The target here is the FCP1 homology domain-containing protein from Betaproteobacteria, or possibly one domain of it, and the binder is an 85-residue minibinder. Nothing below was measured at the bench: structures and binding outcomes alike are computed predictions.

Target sequence: MTEIPVLFLDFDGVLHPVGEPALDEHCRLIENPGLFIWRPIPEALLTPYPAVRIIVSSNWRRLFDDATLIRLLGRLGNRFVGVVESYGACRSEEILMDVRRRKIIHWLAIDDHPSVVRAQAEEHRFIAWDSARDLNDEVVRRTLRVTLSAFPGTLAT
Starting binder: SAQEEFKRKVREFVARMKDFYRDLAKFPENLSPEMKAEFERIMAEIDRLLAEENVDKAAVLELLRQGMPILDAGSKRNRERQAQQ

Modelled complex:
């Protein structure tokens, strides 16, 4: 359990640029072309690493239930194991509290939140994302691959 | 019933909205008085509609749609506040 590698994944500024959410009569998010336009990038990036699980760190966890978050993750949905359950602290502290609570050994976080940007100076498992860029940034993608490859048993066999 | 299932799902979503709002409201920079008044008006109107025997689903869904941008704006202001610390 604690040996399973975990990616803490933000939605805002990481998976999509813009969109105003609306709900259908089942209280499910109505998809639109602007939402999650960048989702295929992490889908492709994580393909070699089937063991990696996802915990959602996005403020969207504050509004949407697990079923909705799983659906929004698309092909990444089968990796979903939960949400960051600490609230009210800054993003980097919320993630670290969840790491300690879950006793996660191998993790990384992709996030554009200012507290993550600051925290990466002392903790390389925080991978800061410039909100003006997407996951196509070659440096970020290479860093993700190097980090993921270093975790035990993450590569597809 | 379909109506009771809809009301249950809306109440769950509203509870999450109110919880998020409460955290944002801890800092005055996050939500202007106008944003707070509008959000609270929206929540009260949803509660009123849910108390009716036959719920106007379209009206409820529209109010939810109007409330979410307020939380999004508050969250953005909160990120900006935290960036200055």
């Amino acid at each position: 359990m604690t040996e399973i590698p975990v990616l803490f994944l933000d939605f805002d500024g990481v998976l999509h640029p813009v969109g105003e959410p609306a709900l259908d009569e089942h209280c499910r998010l109505i998809e639109n072309p602007g939402l999650f336009i960048w989702r295929p990038i992490p889908e492709a990036l994580l393909t070699p690493y089937p063991a990696v699980r996802i915990i959602v760190s996005s403020n969207w966890r504050r509004l949407f239930d697990d079923a909705t978050l799983i659906r929004l993750l698309g092909r990444l949905g089968n990796r979903f194991v939960g949400v960051v359950e600490s609230y009210g602290a800054c993003r980097s502290e919320e993630i670290l509290m969840d790491v300690r609570r879950r006793k996660i050994i191998h993790w990384l976080a992709i996030d554009d939140h200012p507290s993550v940007v600051r925290a990466q100076a002392e903790e390389h498992r925080f991978i800061a994302w410039d909100s003006a860029r997407d996951l196509n940034d070659e440096v970020v993608r290479r860093t993700l691959r190097v980090t993921l490859s270093a975790f035990p048993g993450t590569l597809a066999t | 019933s379909a109506q009771e299932e809809f009301k249950r799902k809306v109440r769950e979503f509203v509870a999450r909205m109110k919880d998020f709002y409460r955290d944002l409201a801890k800092f005055p920079e996050n939500l202007s008085p106008e944003m707070k008044a509008e959000f609270e008006r929206i929540m009260a109107e949803i509660d009123r509609l849910l108390a009716e025997e036959n719920v106007d689903k379209a009206a409820v869904l529209e109010l939810l749609r109007q409330g979410m941008p307020i939380l999004d704006a508050g969250s953005k202001r909160n990120r900006e506040r935290q960036a200055q610390q």

How does the starting design sit on the target? In the model, helices 1 and 3 hold the middle of the interface. From helix 1, Phe13 packs on target Leu23, Leu63 and Phe64, Phe20 packs on Asn59, Arg62 and Leu63, and Phe6 reaches Glu25. From helix 3, Leu61, Leu64 and Met68 gather around Leu23. Charge works at the edges, where binder Asp19 and Asp23 pair with target Arg62, and Arg79 on helix 4 pairs with Asp112. Each mutant below is compared with the working design, and replaces it only if its predicted binding is better.

Up, down, or flat: predicted binding after D72L, near the end of helix 3? Up, by a large margin, so D72L is carried forward. Asp72 has no steady contact with the target, while Leu72 packs on Pro21, Asn59, Trp60 and Leu63. The binder also shifts: Phe27 now packs on Ala89 and Lys57 pairs with Glu25, while Phe20 lets go of Leu63. A likely reason is that a nonpolar side chain suits this largely nonpolar patch better than a charged one.

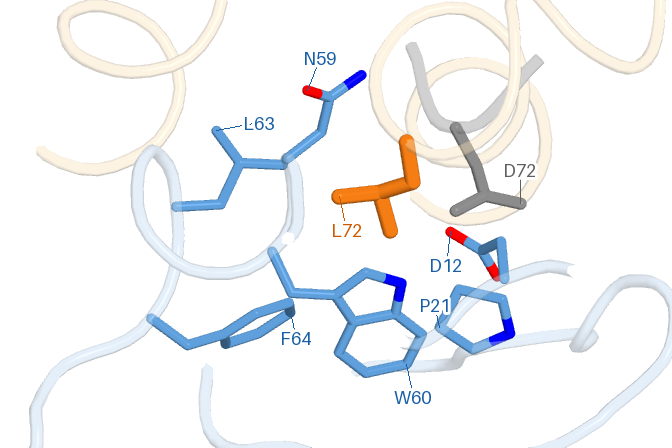
D72L in close-up, with the old side chain gray, the new one orange and target residues, including Pro21, Asn59, Trp60 and Leu63, in blue. Here and below, any dashes link polar atoms that lie close in one sampled model; some don't hold up in repeat predictions, and the text doesn't count them.

How would L64K, in the middle of helix 3, change the binder's predicted engagement with the target? It weakens engagement severely, and the working design stays. Leu64 packs on target Leu23. With Lys64 the model settles on no reliable pose, so no new contacts can be read. Placing a positive charge against a greasy leucine probably costs too much.

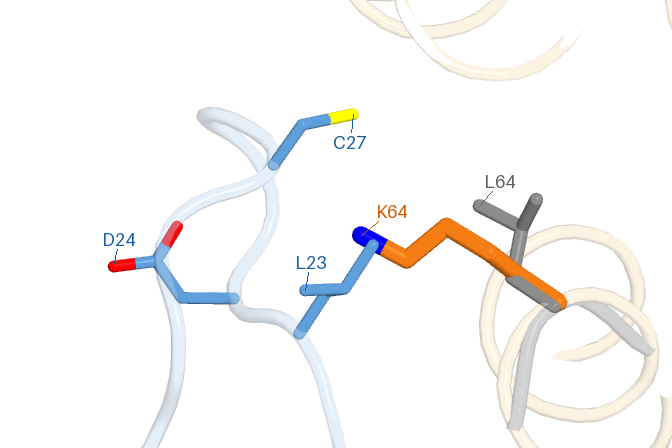
L64K in close-up, with target residues Leu23, Asp24 and Cys27.

Which direction does the predicted affinity for the target move with F13Y on helix 1 plus A73L at the end of helix 3? Sharply downward, so neither mutation is kept. Phe13 packs on Leu23, Cys27, Leu63 and Phe64. Tyr13 keeps only Leu23 and Phe64, though its side chain gains a hydrogen bond to the backbone of Cys27. Ala73 grazes Asp12 and Val18, and Leu73 has no steady contact at all. The binder shifts too, losing the Lys57 pairing with Glu25. The added polar hydroxyl may suit this nonpolar pocket poorly, but the two mutations came together and the blame can't be divided.

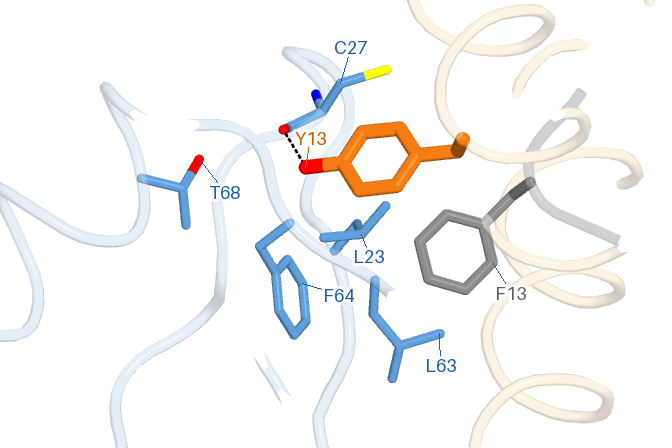
F13Y in close-up, with target residues Leu23, Cys27, Leu63 and Phe64.

Up, down, or flat: predicted binding after F20T on helix 1? Down, by a large margin; the working design is unchanged. Phe20 packs on target Asn59 and Arg62, and with Thr20 no dependable pose emerges. Threonine is smaller and more polar, so it probably can't supply the nonpolar surface this spot relies on.

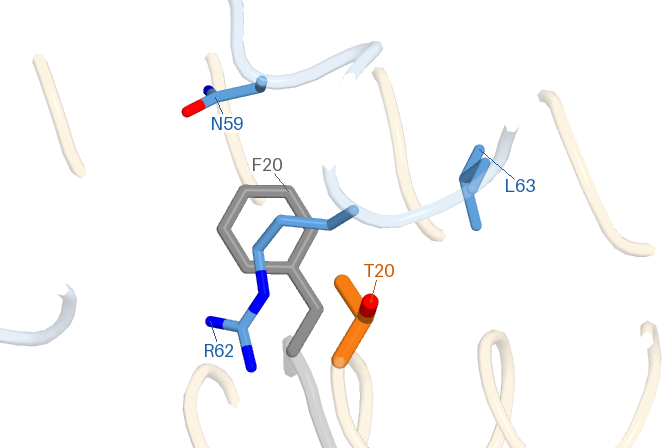
F20T in close-up, with target residues Asn59, Arg62 and Leu63.

How would K9H, near the start of helix 1, change the predicted engagement with the target? It leaves engagement about unchanged, and Lys9 stays. Lys9 only brushes His26 and Cys27, whereas His9 packs on both more firmly. The firmer contact brings no predicted gain, perhaps because this spot contributes little either way.

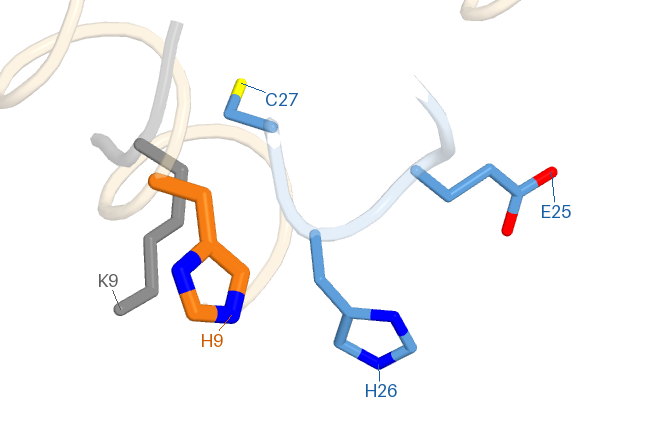
K9H in close-up, with target residues Glu25, His26 and Cys27.

Which direction does the predicted affinity move with D23S on helix 1 plus K76S on helix 4? Nowhere much; it stays about put, and neither mutation is kept. Asp23 forms a salt bridge with target Arg62, which Ser23 replaces with a hydrogen bond. Lys76 only grazes Gly13 and Asp112, and Ser76 touches nothing steadily. Phe20 regains its packing on Leu63. Serine's polar side chain may partly stand in for the lost charge at position 23, though the pair was tested only together.

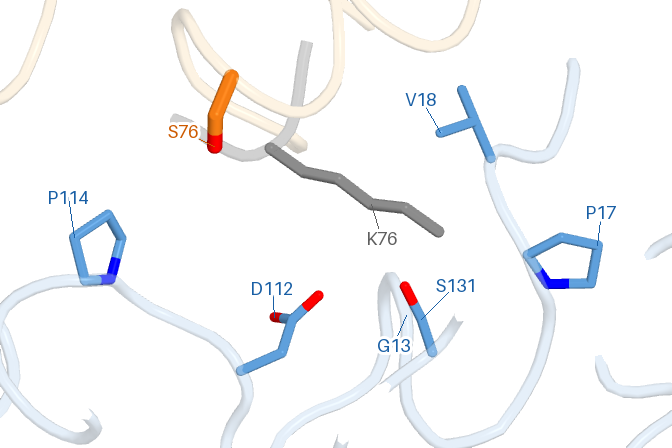
K76S in close-up, with target residues including Gly13, Val18, Asp112 and Pro114.

Up, down, or flat: predicted binding after S75R, at the start of helix 4? Up, plainly, and S75R joins the working design. Yet Ser75 only skims His113 and Pro114, and Arg75 makes no steady contact. The gains appear elsewhere: Asp23 packs on Gly88, Glu29 on His113 and Ala73 on Val18. The contacts of residue 75 itself don't explain the improvement.

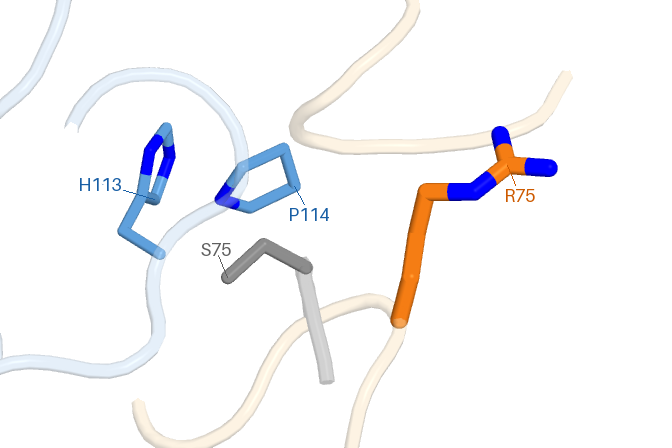
S75R in close-up, with target residues His113 and Pro114.

How would N30S, in the loop after helix 1, plus L61V on helix 3 change the predicted engagement? They weaken it severely, and both are dropped. Asn30 hydrogen-bonds to target His113, and Ser30 makes no steady contact. Leu61 packs on Leu23, Asp24 and Glu25, while Val61 keeps only Glu25. The pose shifts as well, with Phe6 losing Glu25 and Phe13 losing Cys27. Valine's shorter side chain may explain the lost reach at 61, but the harm can't be assigned to one mutation.

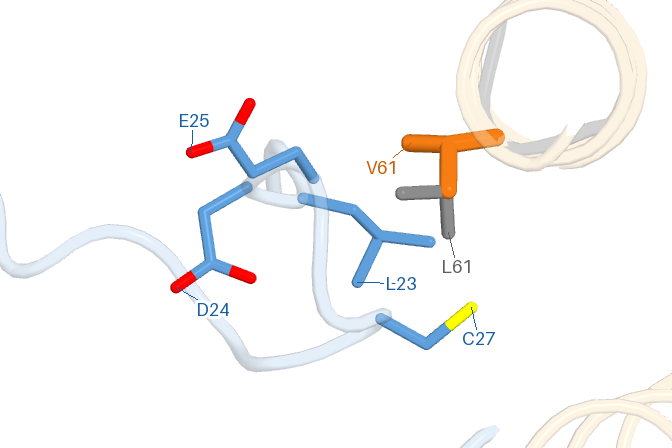
L61V in close-up, with target residues Leu23, Asp24, Glu25 and Cys27.

Which direction does the predicted affinity move with F6W plus R16F, both on helix 1? Far downward, so the working design stands. Phe6 packs on target Glu25, and the side chain of Arg16 hydrogen-bonds to the backbone of Leu63. With both replaced, the model offers no trustworthy pose. Phenylalanine can't make arginine's side-chain hydrogen bond, which may matter, but this pair alone doesn't show which mutation does the damage.

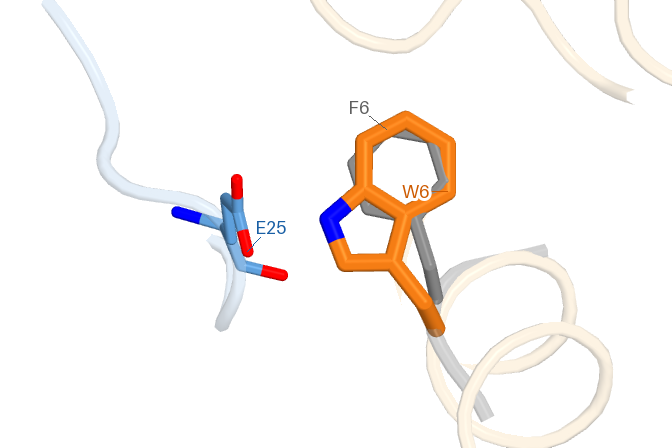
F6W in close-up, with target residue Glu25.

Up, down, or flat: predicted binding after R65F on helix 3? Down, by a large margin, and Arg65 remains. Arg65 packs on target Ala22, but the mutant yields no reliable pose to compare. One possibility is that this spot tolerates arginine's long, charged chain better than a bulky aromatic ring.

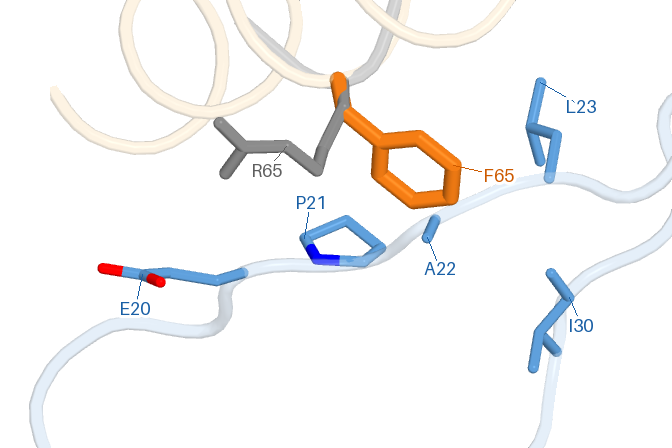
R65F in close-up, with target residues including Glu20, Pro21, Ala22 and Leu23.

How would F6Y, near the start of helix 1, change the predicted engagement? It weakens engagement severely, and Phe6 stays. Phe6 packs on Glu25, which Tyr6 hardly meets. The binder shifts, and Phe13 loses Cys27 and Leu63 while Arg16 gains packing on Leu63, Phe64 and Asp65. Tyrosine, like tryptophan, is larger than phenylalanine, so there may be little spare room here.

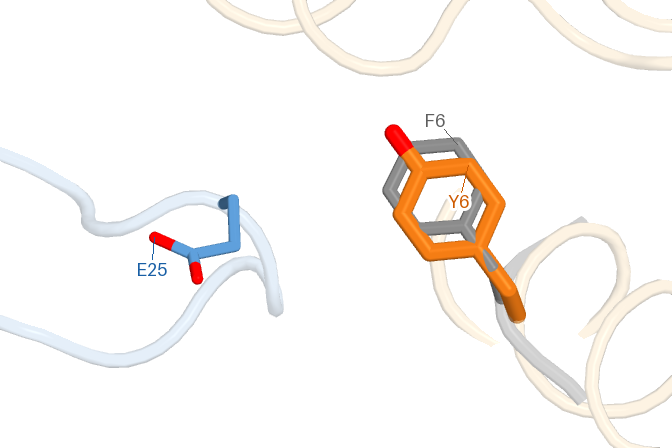
F6Y in close-up, with target residue Glu25.

Which direction does the predicted affinity move with E29D, in the loop after helix 1, plus E80A on helix 4? Nowhere much; it holds about level, and neither mutation is adopted. Glu29 packs on His113 and forms a salt bridge with target Arg118. Asp29 keeps the salt bridge and packs on Pro114 instead. Residue 80 packs on Val18 either way. The negative charge retained at 29 fits the small overall effect.

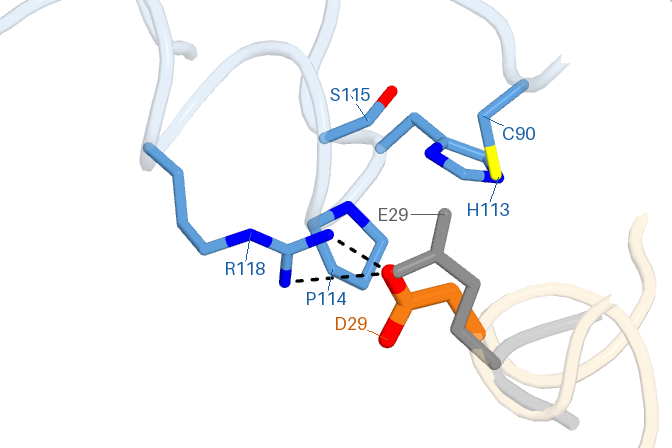
E29D in close-up, with target residues including His113, Pro114 and Arg118.

Up, down, or flat: predicted binding after F20L on helix 1 plus L71V on helix 3? Up, plainly, and both mutations are carried forward. Phe20 packs on Asn59 and Arg62; Leu20 holds both and adds Leu63. Val71 gives up Leu71's packing on Leu63 but keeps the hydrogen bond from its own backbone to Asn59. Glu29 also gains Pro114. Leucine may simply fit beside Leu63 better than the bulkier ring, though this mutant alone can't separate the two mutations.

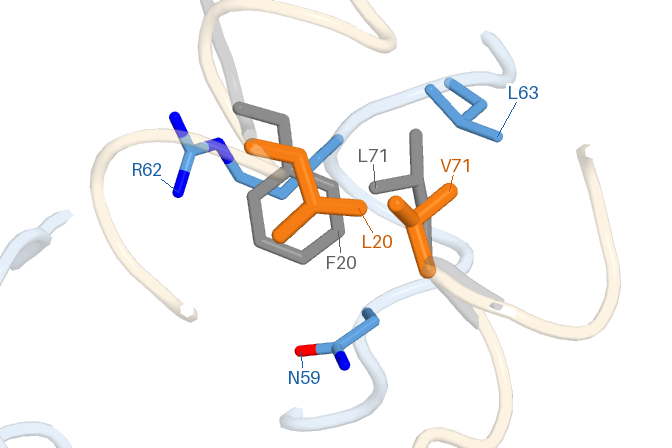
F20L and L71V in close-up, with target residues Asn59, Arg62 and Leu63.

How would M68I plus A73Y, both on helix 3, change the predicted engagement? They leave it about unchanged, and neither is kept. Met68 packs on Pro21, Ala22 and Leu23, but Ile68 keeps only Leu23. Tyr73 holds Ala73's contacts with Asp12 and Val18, adds His16, Gly19 and Pro21, and hydrogen-bonds through its side chain to the backbone of Gly19. Meanwhile Leu61 and Leu64 lose Leu23, and Arg65 loses Ala22. The larger tyrosine's new contacts are probably offset by these losses.

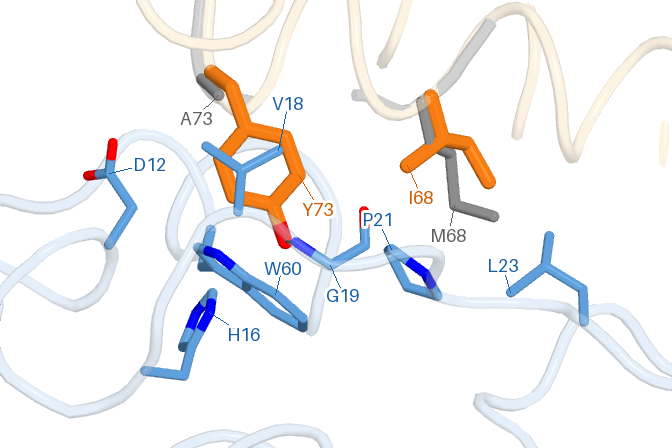
A73Y and M68I in close-up, with target residues including Asp12, Val18, Gly19, Pro21 and Leu23.

Which direction does the predicted affinity move with L20F, which restores the original residue on helix 1 while Val71 stays? Downward, plainly, so Leu20 remains. Phe20 keeps Asn59 and Arg62 but loses Leu63, and elsewhere Leu64 loses Leu23 and Arg79 its hydrogen bond to Ser131. This isolates position 20: with Val71 present, leucine is predicted to be better than phenylalanine, again perhaps because it is less bulky.

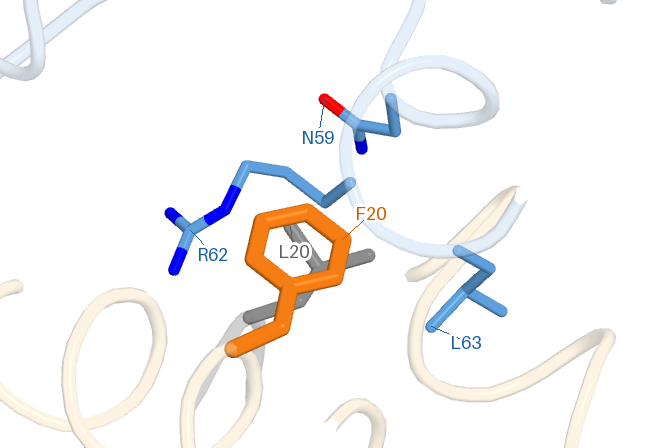
L20F in close-up, with target residues Asn59, Arg62 and Leu63.

Which design is best overall? It is the working design carrying D72L, S75R, F20L and L71V, and its predicted binding is far better than the starting design's.

Final binder: SAQEEFKRKVREFVARMKDLYRDLAKFPENLSPEMKAEFERIMAEIDRLLAEENVDKAAVLELLRQGMPIVLAGRKRNRERQAQQ

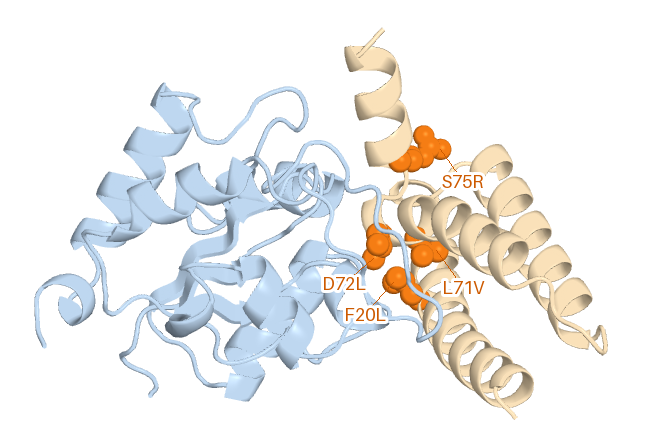
The whole final complex, with the target pale blue, the binder pale orange and the side chains that differ from the start shown as orange spheres.

So what does this target want from a binder? The predictions favor a nonpolar face built from helices 1 and 3, set against target Pro21, Leu23, Trp60 and Leu63. Position 72 favors leucine over aspartate. Position 20 favors leucine, with phenylalanine second and threonine far behind. Position 64 should stay nonpolar, since lysine is predicted to be very costly there. Phe6 looks best left alone, as tyrosine fails by itself and tryptophan fails alongside R16F. Phe13 and Leu61 also look worth keeping, with less certainty because their replacements were tested in pairs.

Around that face, the predictions favor polar and charged partners: Asp23 for target Arg62, Glu29 for Arg118, Lys57 for Glu25, and Lys76 and Arg79 for Asp112. Some of this rim seems forgiving, since serine at 23 and aspartate at 29 cost little in their paired tests. Arg65 is less so, at least toward phenylalanine. What to avoid, then, is charge or lost nonpolar surface in the center, and extra bulk where the fit is already close. Arg75 is a reminder that a predicted gain doesn't always come with a visible contact.